# Nanobody edits at a helix-and-loop site on a TIGR04076 family protein

The site on this TIGR04076 family protein from Bacillota poses a mixed chemical problem. A binder must cover a helix bearing small and nonpolar side chains while also satisfying the backbone groups and acidic residues nearby. No binding was measured; all structures and effects described here are computed.

Target sequence: METEKCYDVKITILKKLKVEDIHKDYAKDNIPVICAKGQEGDEYISKNCEMPDKFCAGAWEGLKSKVALLASGGNSPYVKQDGTAIHSCNDGLHPVIYKLERIEA

Starting nanobody (VHH): QVQLQESGGGLVQPGGSLRLSCAASGLTDSILAMGWFRQAPGKEREFVAMIYTADGKTDYADSVKGRFTISRDNGKNTVYLQMDSLKPEDTAVYYCAARVFILVNPRKIKLIYSWGQGTQVTVSS

A model of the two together, with the target as the first chain:
Amino acid sequence: METEKCYDVKITILKKLKVEDIHKDYAKDNIPVICAKGQEGDEYISKNCEMPDKFCAGAWEGLKSKVALLASGGNSPYVKQDGTAIHSCNDGLHPVIYKLERIEA
Amino acid sequence: QVQLQESGGGLVQPGGSLRLSCAASGLTDSILAMGWFRQAPGKEREFVAMIYTADGKTDYADSVKGRFTISRDNGKNTVYLQMDSLKPEDTAVYYCAARVFILVNPRKIKLIYSWGQGTQVTVSS
Repeated sequence: METEKCYDVKITILKKLKVEDIHKDYAKDNIPVICAKGQEGDEYISKNCEMPDKFCAGAWEGLKSKVALLASGGNSPYVKQDGTAIHSCNDGLHPVIYKLERIEA
Repeated sequence: QVQLQESGGGLVQPGGSLRLSCAASGLTDSILAMGWFRQAPGKEREFVAMIYTADGKTDYADSVKGRFTISRDNGKNTVYLQMDSLKPEDTAVYYCAARVFILVNPRKIKLIYSWGQGTQVTVSS
């Protein structure tokens, strides 16, 4: 067992959500209802537990501990497939759902 | 940042049993897994067992499968190693280990081990 192993992790934008009732009630006038960064299906690779190039820093802030979990060889307690995790960014006004996948080869 | 306190080592006859404990303190939210490594005289430190914090999945070295069981308490900050059917080959210093993440900078995480000071297990007639 490698004591310093840090697996690479692929991050995929699965779904951009609208929460229109919440957005209408609480967002300032110029805040978009759907996240403007990236497109569904876009893929990024976290190598050596580092934020991928051109990845959203705000999303990384919410995902980095989950990337660390997978990179360590750990698994989500909620997802069917070992090595996969499903998480959102921290944004409550235009949330984005990400798939995280450990790259073992 | 993470401190580990082992207990439970000792002298035991072949075929006997021991239970090791390790309590973690400090920045325990950064712990991804806890477990045990061992080092016999003149040998390199080797993996024994690990339990992952998130899903409780366990992993064992082939040499201890079926004889050793790793478990954790409800708070998940204490792990135990139940060692049954002990052999002279199990004689070693046993180190508690925690796999932890640290922030190098906002863009980068590093995975390291935090180590306990070790506890001696001796299996001898």

Residues are numbered sequentially along each chain, without an antibody numbering scheme. Every edit is in the nanobody, and each mutant is compared with the reference, the best design up to that point.

## A54L + R107L

In CDR2, A54 rests against target L69. In CDR3, R107 lies along target M51 and hydrogen-bonds to its backbone through both main chain and side chain. The predicted consequence of A54L + R107L is much weaker binding.

L54 meets target P77 instead of L69, and L107 keeps the main-chain bond but cannot make the side-chain one. Crowding at 54 or lost polarity at 107 could be responsible.

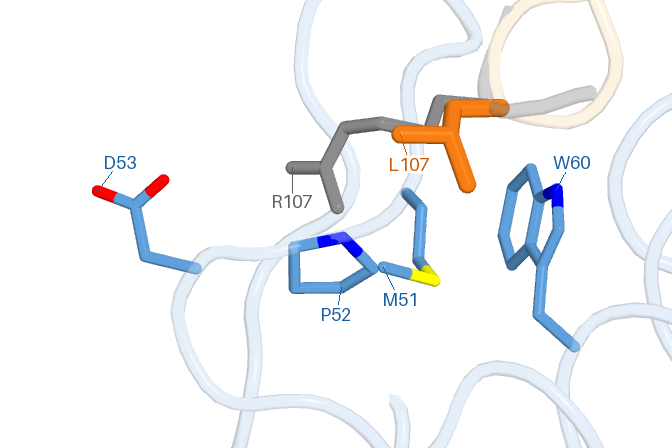
R107L beside target M51, P52, D53 and W60, with the old side chain gray, the new one orange and target residues blue. Dashes in these pictures mark polar contacts in a single prediction; the text follows the consensus of the predictions, so the two can differ.

## R107K

This edit keeps a positive charge in the residue that pairs with target M51. When R107K is introduced, predicted binding holds steady, and the reference is retained.

K107 also loses the side-chain bond, while neighboring K108 gains a salt bridge to target E50. Both changes occurred in the previous mutant, so the lost bond alone is unlikely to explain that decline.

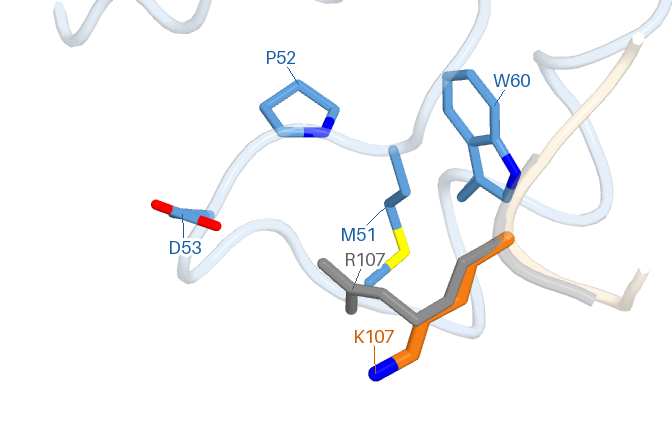
R107K with target M51, P52, D53 and W60.

## L32I + K57Y

L32 of CDR1 covers A68, L69 and S72 on the target helix, while K57 of CDR2 only grazes target N75. Compared with the reference, L32I + K57Y is predicted to reduce affinity sharply.

The mutant has no reliable placement on the target, so its contacts cannot be read and neither edit can be singled out.

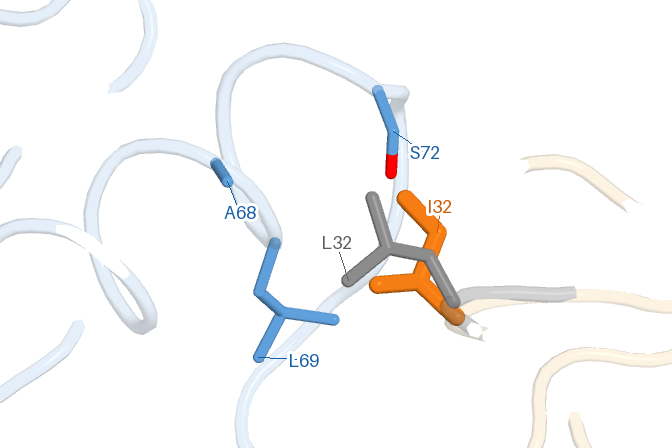
L32I, superimposed on the earlier design's pose, with target A68, L69 and S72.

## Y52W

Y52 of CDR2 lies over target G73 and G74 and hydrogen-bonds to the backbone of S72. With Y52W, modelled binding improves, and this mutant becomes the reference.

W52 gives up the hydrogen bond but spreads across target S72, G73 and G74. Glycines leave the backbone exposed, and the broad indole ring probably covers this flat surface more fully.

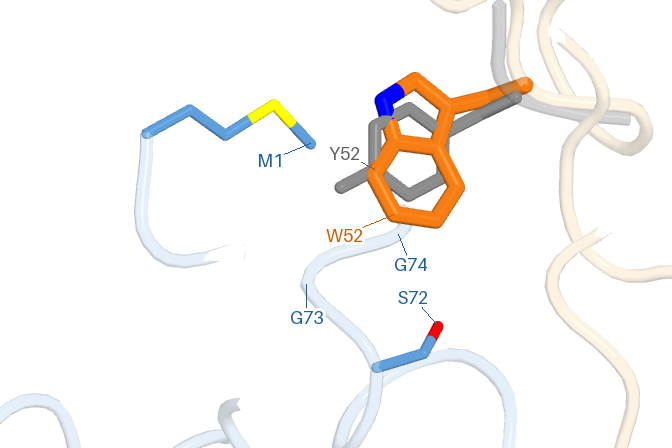
Y52W with target M1, S72, G73 and G74.

## L32M + D55H

L32 now contacts target A68 and L69, and D55 of CDR2 sits against target P77. When L32M + D55H is introduced, predicted binding declines steeply.

M32 extends to target S72, and H55 adds a hydrogen bond to the target N75 backbone, while A54 loses target L69. A displaced CDR2 may contribute, but these contacts hardly explain so large a loss.

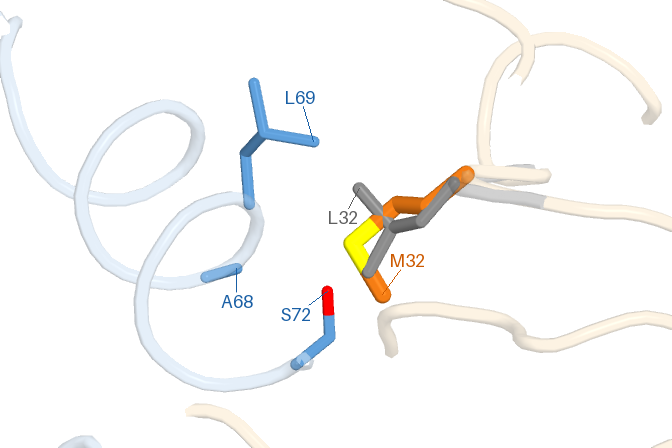
L32M with target A68, L69 and S72.

## L103V + I109L

Both CDR3 residues lean on target K64; I109 also contacts target A68 and pairs its backbone with that of C49. L103V + I109L is predicted to enhance affinity, and both edits are carried forward.

The shorter V103 makes only marginal contact with K64. L109 keeps K64 and the backbone pairing but leaves A68. The loop may sit with less strain, although the contacts do not account for the gain or assign it to either edit.

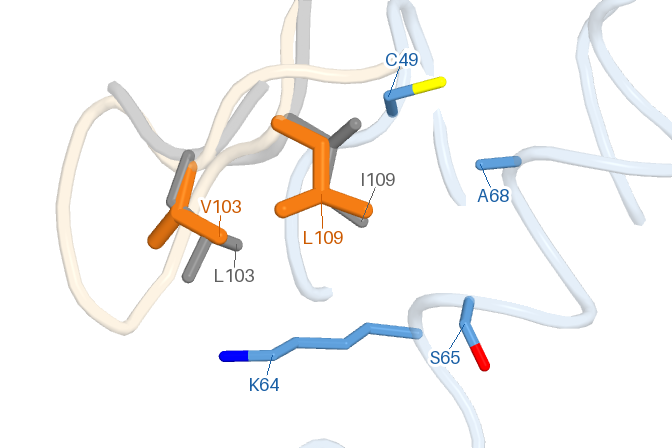
I109L and L103V with target C49, K64, S65 and A68.

## L111W

L111 of CDR3 nestles among target C6, C49, A68, A71 and S72. The computed effect of L111W is a large loss of binding.

W111 retains only S72 from that group and turns toward target E4, while L32 loses target A68. The indole is probably too large for this mostly nonpolar hollow.

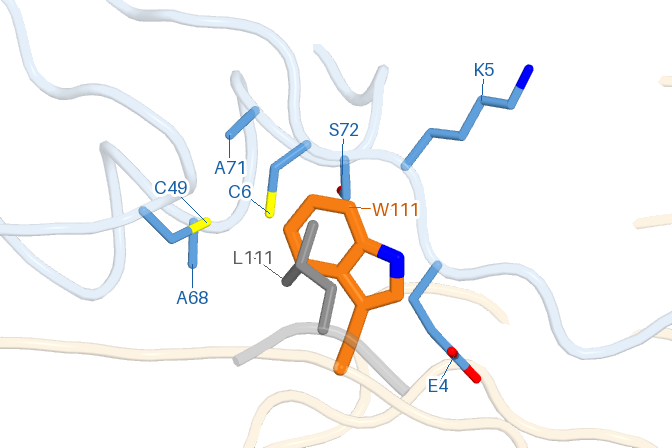
L111W with target E4, K5, C6, C49, A68, A71 and S72.

## Y113H

Y113 of CDR3 lies against target T3 and E4 and hydrogen-bonds to the T3 backbone. When Y113H is introduced, predicted binding declines.

H113 bonds instead to target E4 and the E2 backbone, and L111 gains a backbone bond to target E4 but loses A71. The new polar contacts apparently do not repay the loss of tyrosine's hold on T3 and the altered fit of L111.

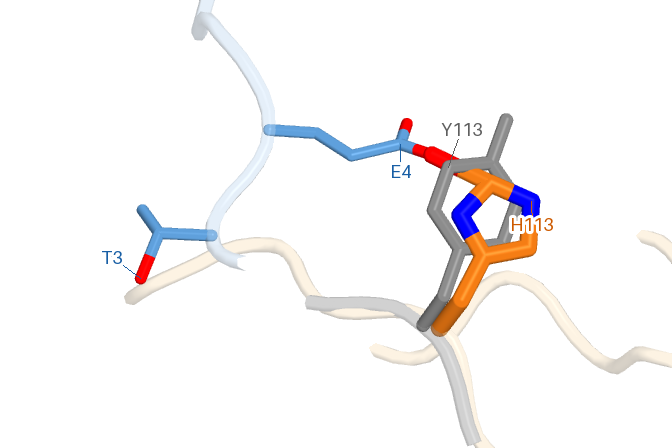
Y113H with target T3 and E4.

## P106L + L111I

The backbone of P106 in CDR3 hydrogen-bonds to target W60, and L111 occupies the hollow beside target C6 and C49. P106L + L111I is predicted to reduce affinity.

L106 loses the bond and scarcely reaches W60, while I111 no longer contacts C6. Proline may hold the loop in shape, and isoleucine may fill the hollow less deeply; the two effects are not separated.

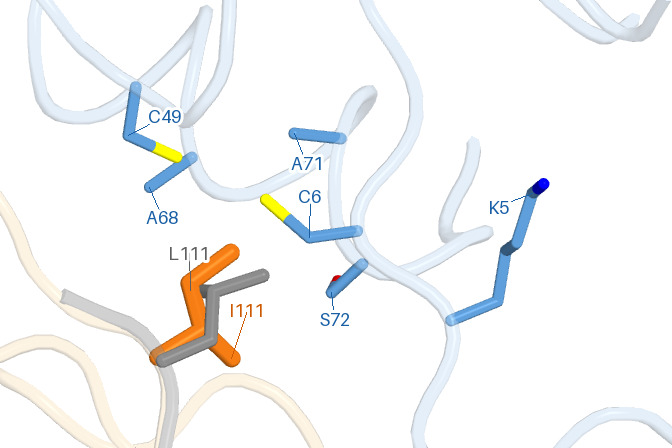
L111I with target K5, C6, C49, A68, A71 and S72.

## D59K

D59 of CDR2 touches target M1, and this edit reverses its charge. With D59K, modelled binding holds, and the edit is not kept.

K59 finds no stable partner, although W52 gains a hydrogen bond to target S72. The lysine probably remains in solvent, where its charge contributes little.

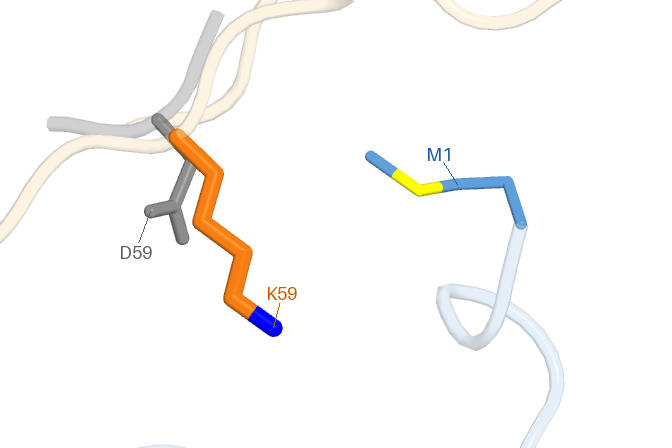
D59K with target M1.

## W52R + L109I

W52 covers target S72, G73 and G74, while L109 contacts target K64 and pairs with the C49 backbone. When W52R + L109I is introduced, predicted binding declines.

R52 still lies over the glycines and bonds to the target S72 backbone, and I109 regains side-chain contact with target C49 and A68. Losing the aromatic ring is a plausible cause, but the return to isoleucine may also cost something.

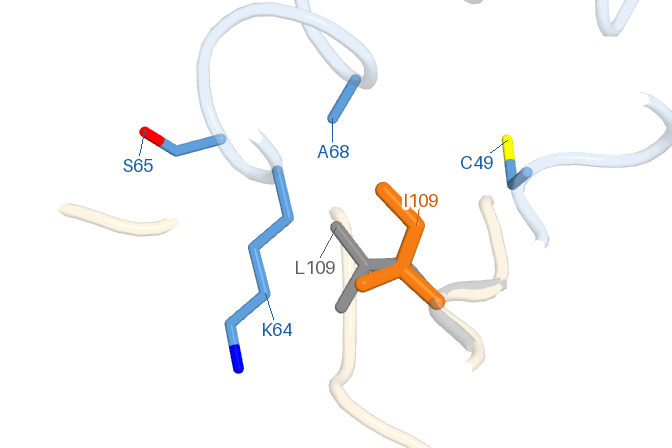
L109I with target C49, K64, S65 and A68.

## K108R + L111Q

K108 of CDR3 runs alongside target E50, and L111 fills the hollow lined by target C6, C49 and A71. K108R + L111Q is predicted to lower affinity.

R108 preserves the E50 contact. Q111 hydrogen-bonds to the backbones of target E4 and A68 but loses A71. Burying a polar amide among nonpolar groups is the likelier penalty, although the edits are not tested separately.

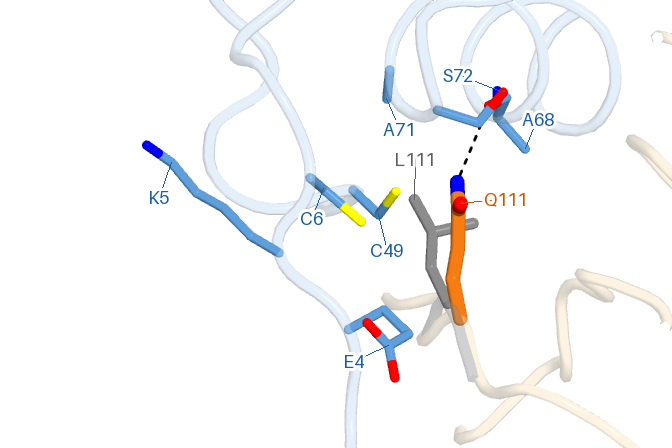
L111Q with target E4, K5, C6, C49, A68, A71 and S72.

## L32M + W52F

L32 contacts target A68 and L69, and W52 spans target S72 through G74. Under L32M + W52F, computed binding is about the same, and the reference stands.

F52 keeps the glycines and touches target M1, while M32 picks up the S72 contact that position 52 releases. The edits may compensate for each other. Methionine is tolerated here, which casts suspicion on D55H in the earlier pairing, though the background differs.

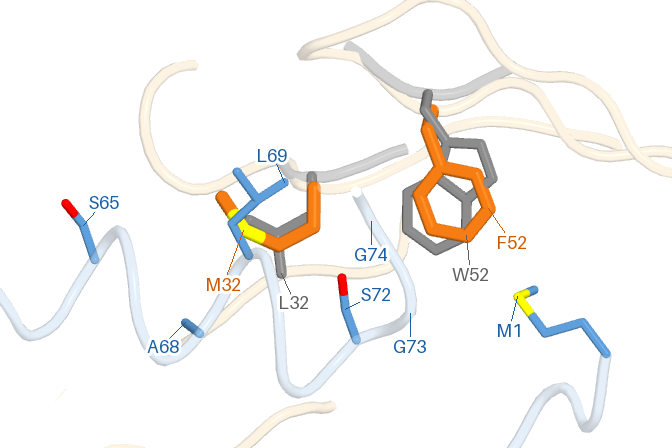
W52F and L32M with target M1, S65, A68, L69, S72, G73 and G74.

## A54G + D59K

A54 rests against target L69, and D59 against target M1. When A54G + D59K is introduced, predicted binding improves, and the mutant becomes the reference.

G54 only skims target L69, N75 and P77. K59 now forms a salt bridge with target E2, and W52 hydrogen-bonds to both the side chain and backbone of target S72. Since D59K alone was neutral on the same reference, the gain appears to require A54G, by itself or together with the lysine. Glycine may let CDR2 settle into a position from which K59 reaches E2.

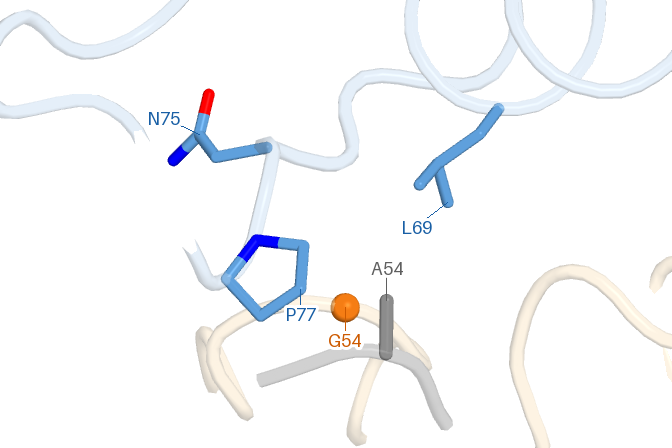
A54G with target L69, N75 and P77.

## L32Y + T53L

L32 covers target A68, L69 and S72, while T53 of CDR2 lies at the fringe of target L69 and N75. L32Y + T53L is predicted to reduce affinity greatly.

Y32 retains only S72, L53 has no persistent target contact, and W52 loses its hydrogen bonds to S72. Added bulk at either position may push these loops out of place.

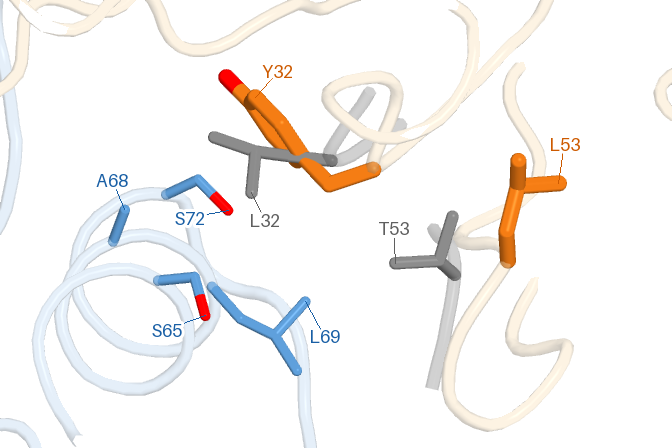
L32Y and T53L with target S65, A68, L69 and S72.

## V103I

V103 makes only glancing contact with target K64. With V103I, modelled binding is essentially unchanged, and valine is retained.

I103 is equally peripheral, so its extra carbon probably finds no surface to bury.

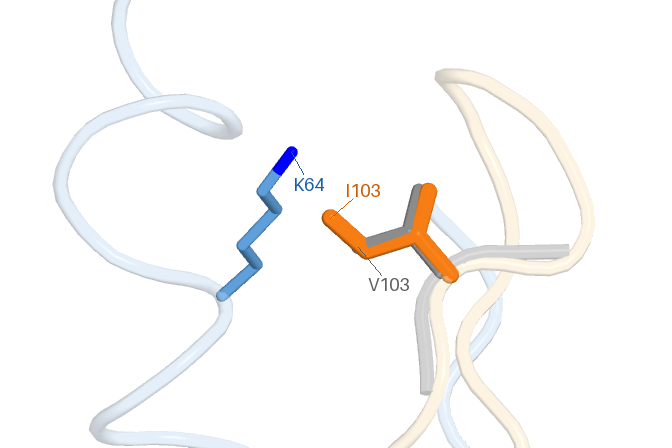
V103I with target K64.

## The resulting design and what the site favors

The best design is Y52W + A54G + D59K + L103V + I109L. It has a confidently modelled interface and is predicted to bind far better than the starting nanobody.

Final sequence: QVQLQESGGGLVQPGGSLRLSCAASGLTDSILAMGWFRQAPGKEREFVAMIWTGDGKTKYADSVKGRFTISRDNGKNTVYLQMDSLKPEDTAVYYCAARVFIVVNPRKLKLIYSWGQGTQVTVSS

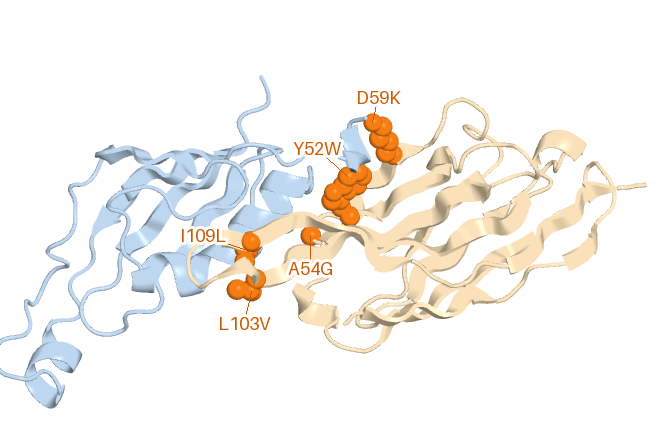
The whole final complex, with the target pale blue, the nanobody pale orange and side chains that differ from the start as orange spheres.

The predictions favor moderately sized nonpolar side chains against the target helix. Nanobody L111 fits the hollow formed by target C6, C49, A71 and S72, and every mutant replacing it fares worse. Nanobody L32, with F101 nearby, covers the helix around target A68; methionine is tolerated at 32 alongside F52.

In CDR2, the models favor an aromatic ring at 52, with tryptophan preferred to tyrosine over target G73 and G74, and glycine at 54 combined with a lysine at 59 that reaches target E2. In CDR3, they favor preserving the backbone bonds of P106, R107 and L109 to target W60, M51 and C49, and keeping Y113 beside target T3. Position 107 accepts arginine or lysine, and 103 valine or isoleucine.

The predictions argue most directly against tryptophan at 111 and histidine at 113. Paired edits also suggest avoiding a polar residue at 111, arginine at 52 and added bulk at 32 or 53 to 55. At this site, extra hydrogen bonds do not reliably improve predicted binding when they come at the expense of fit.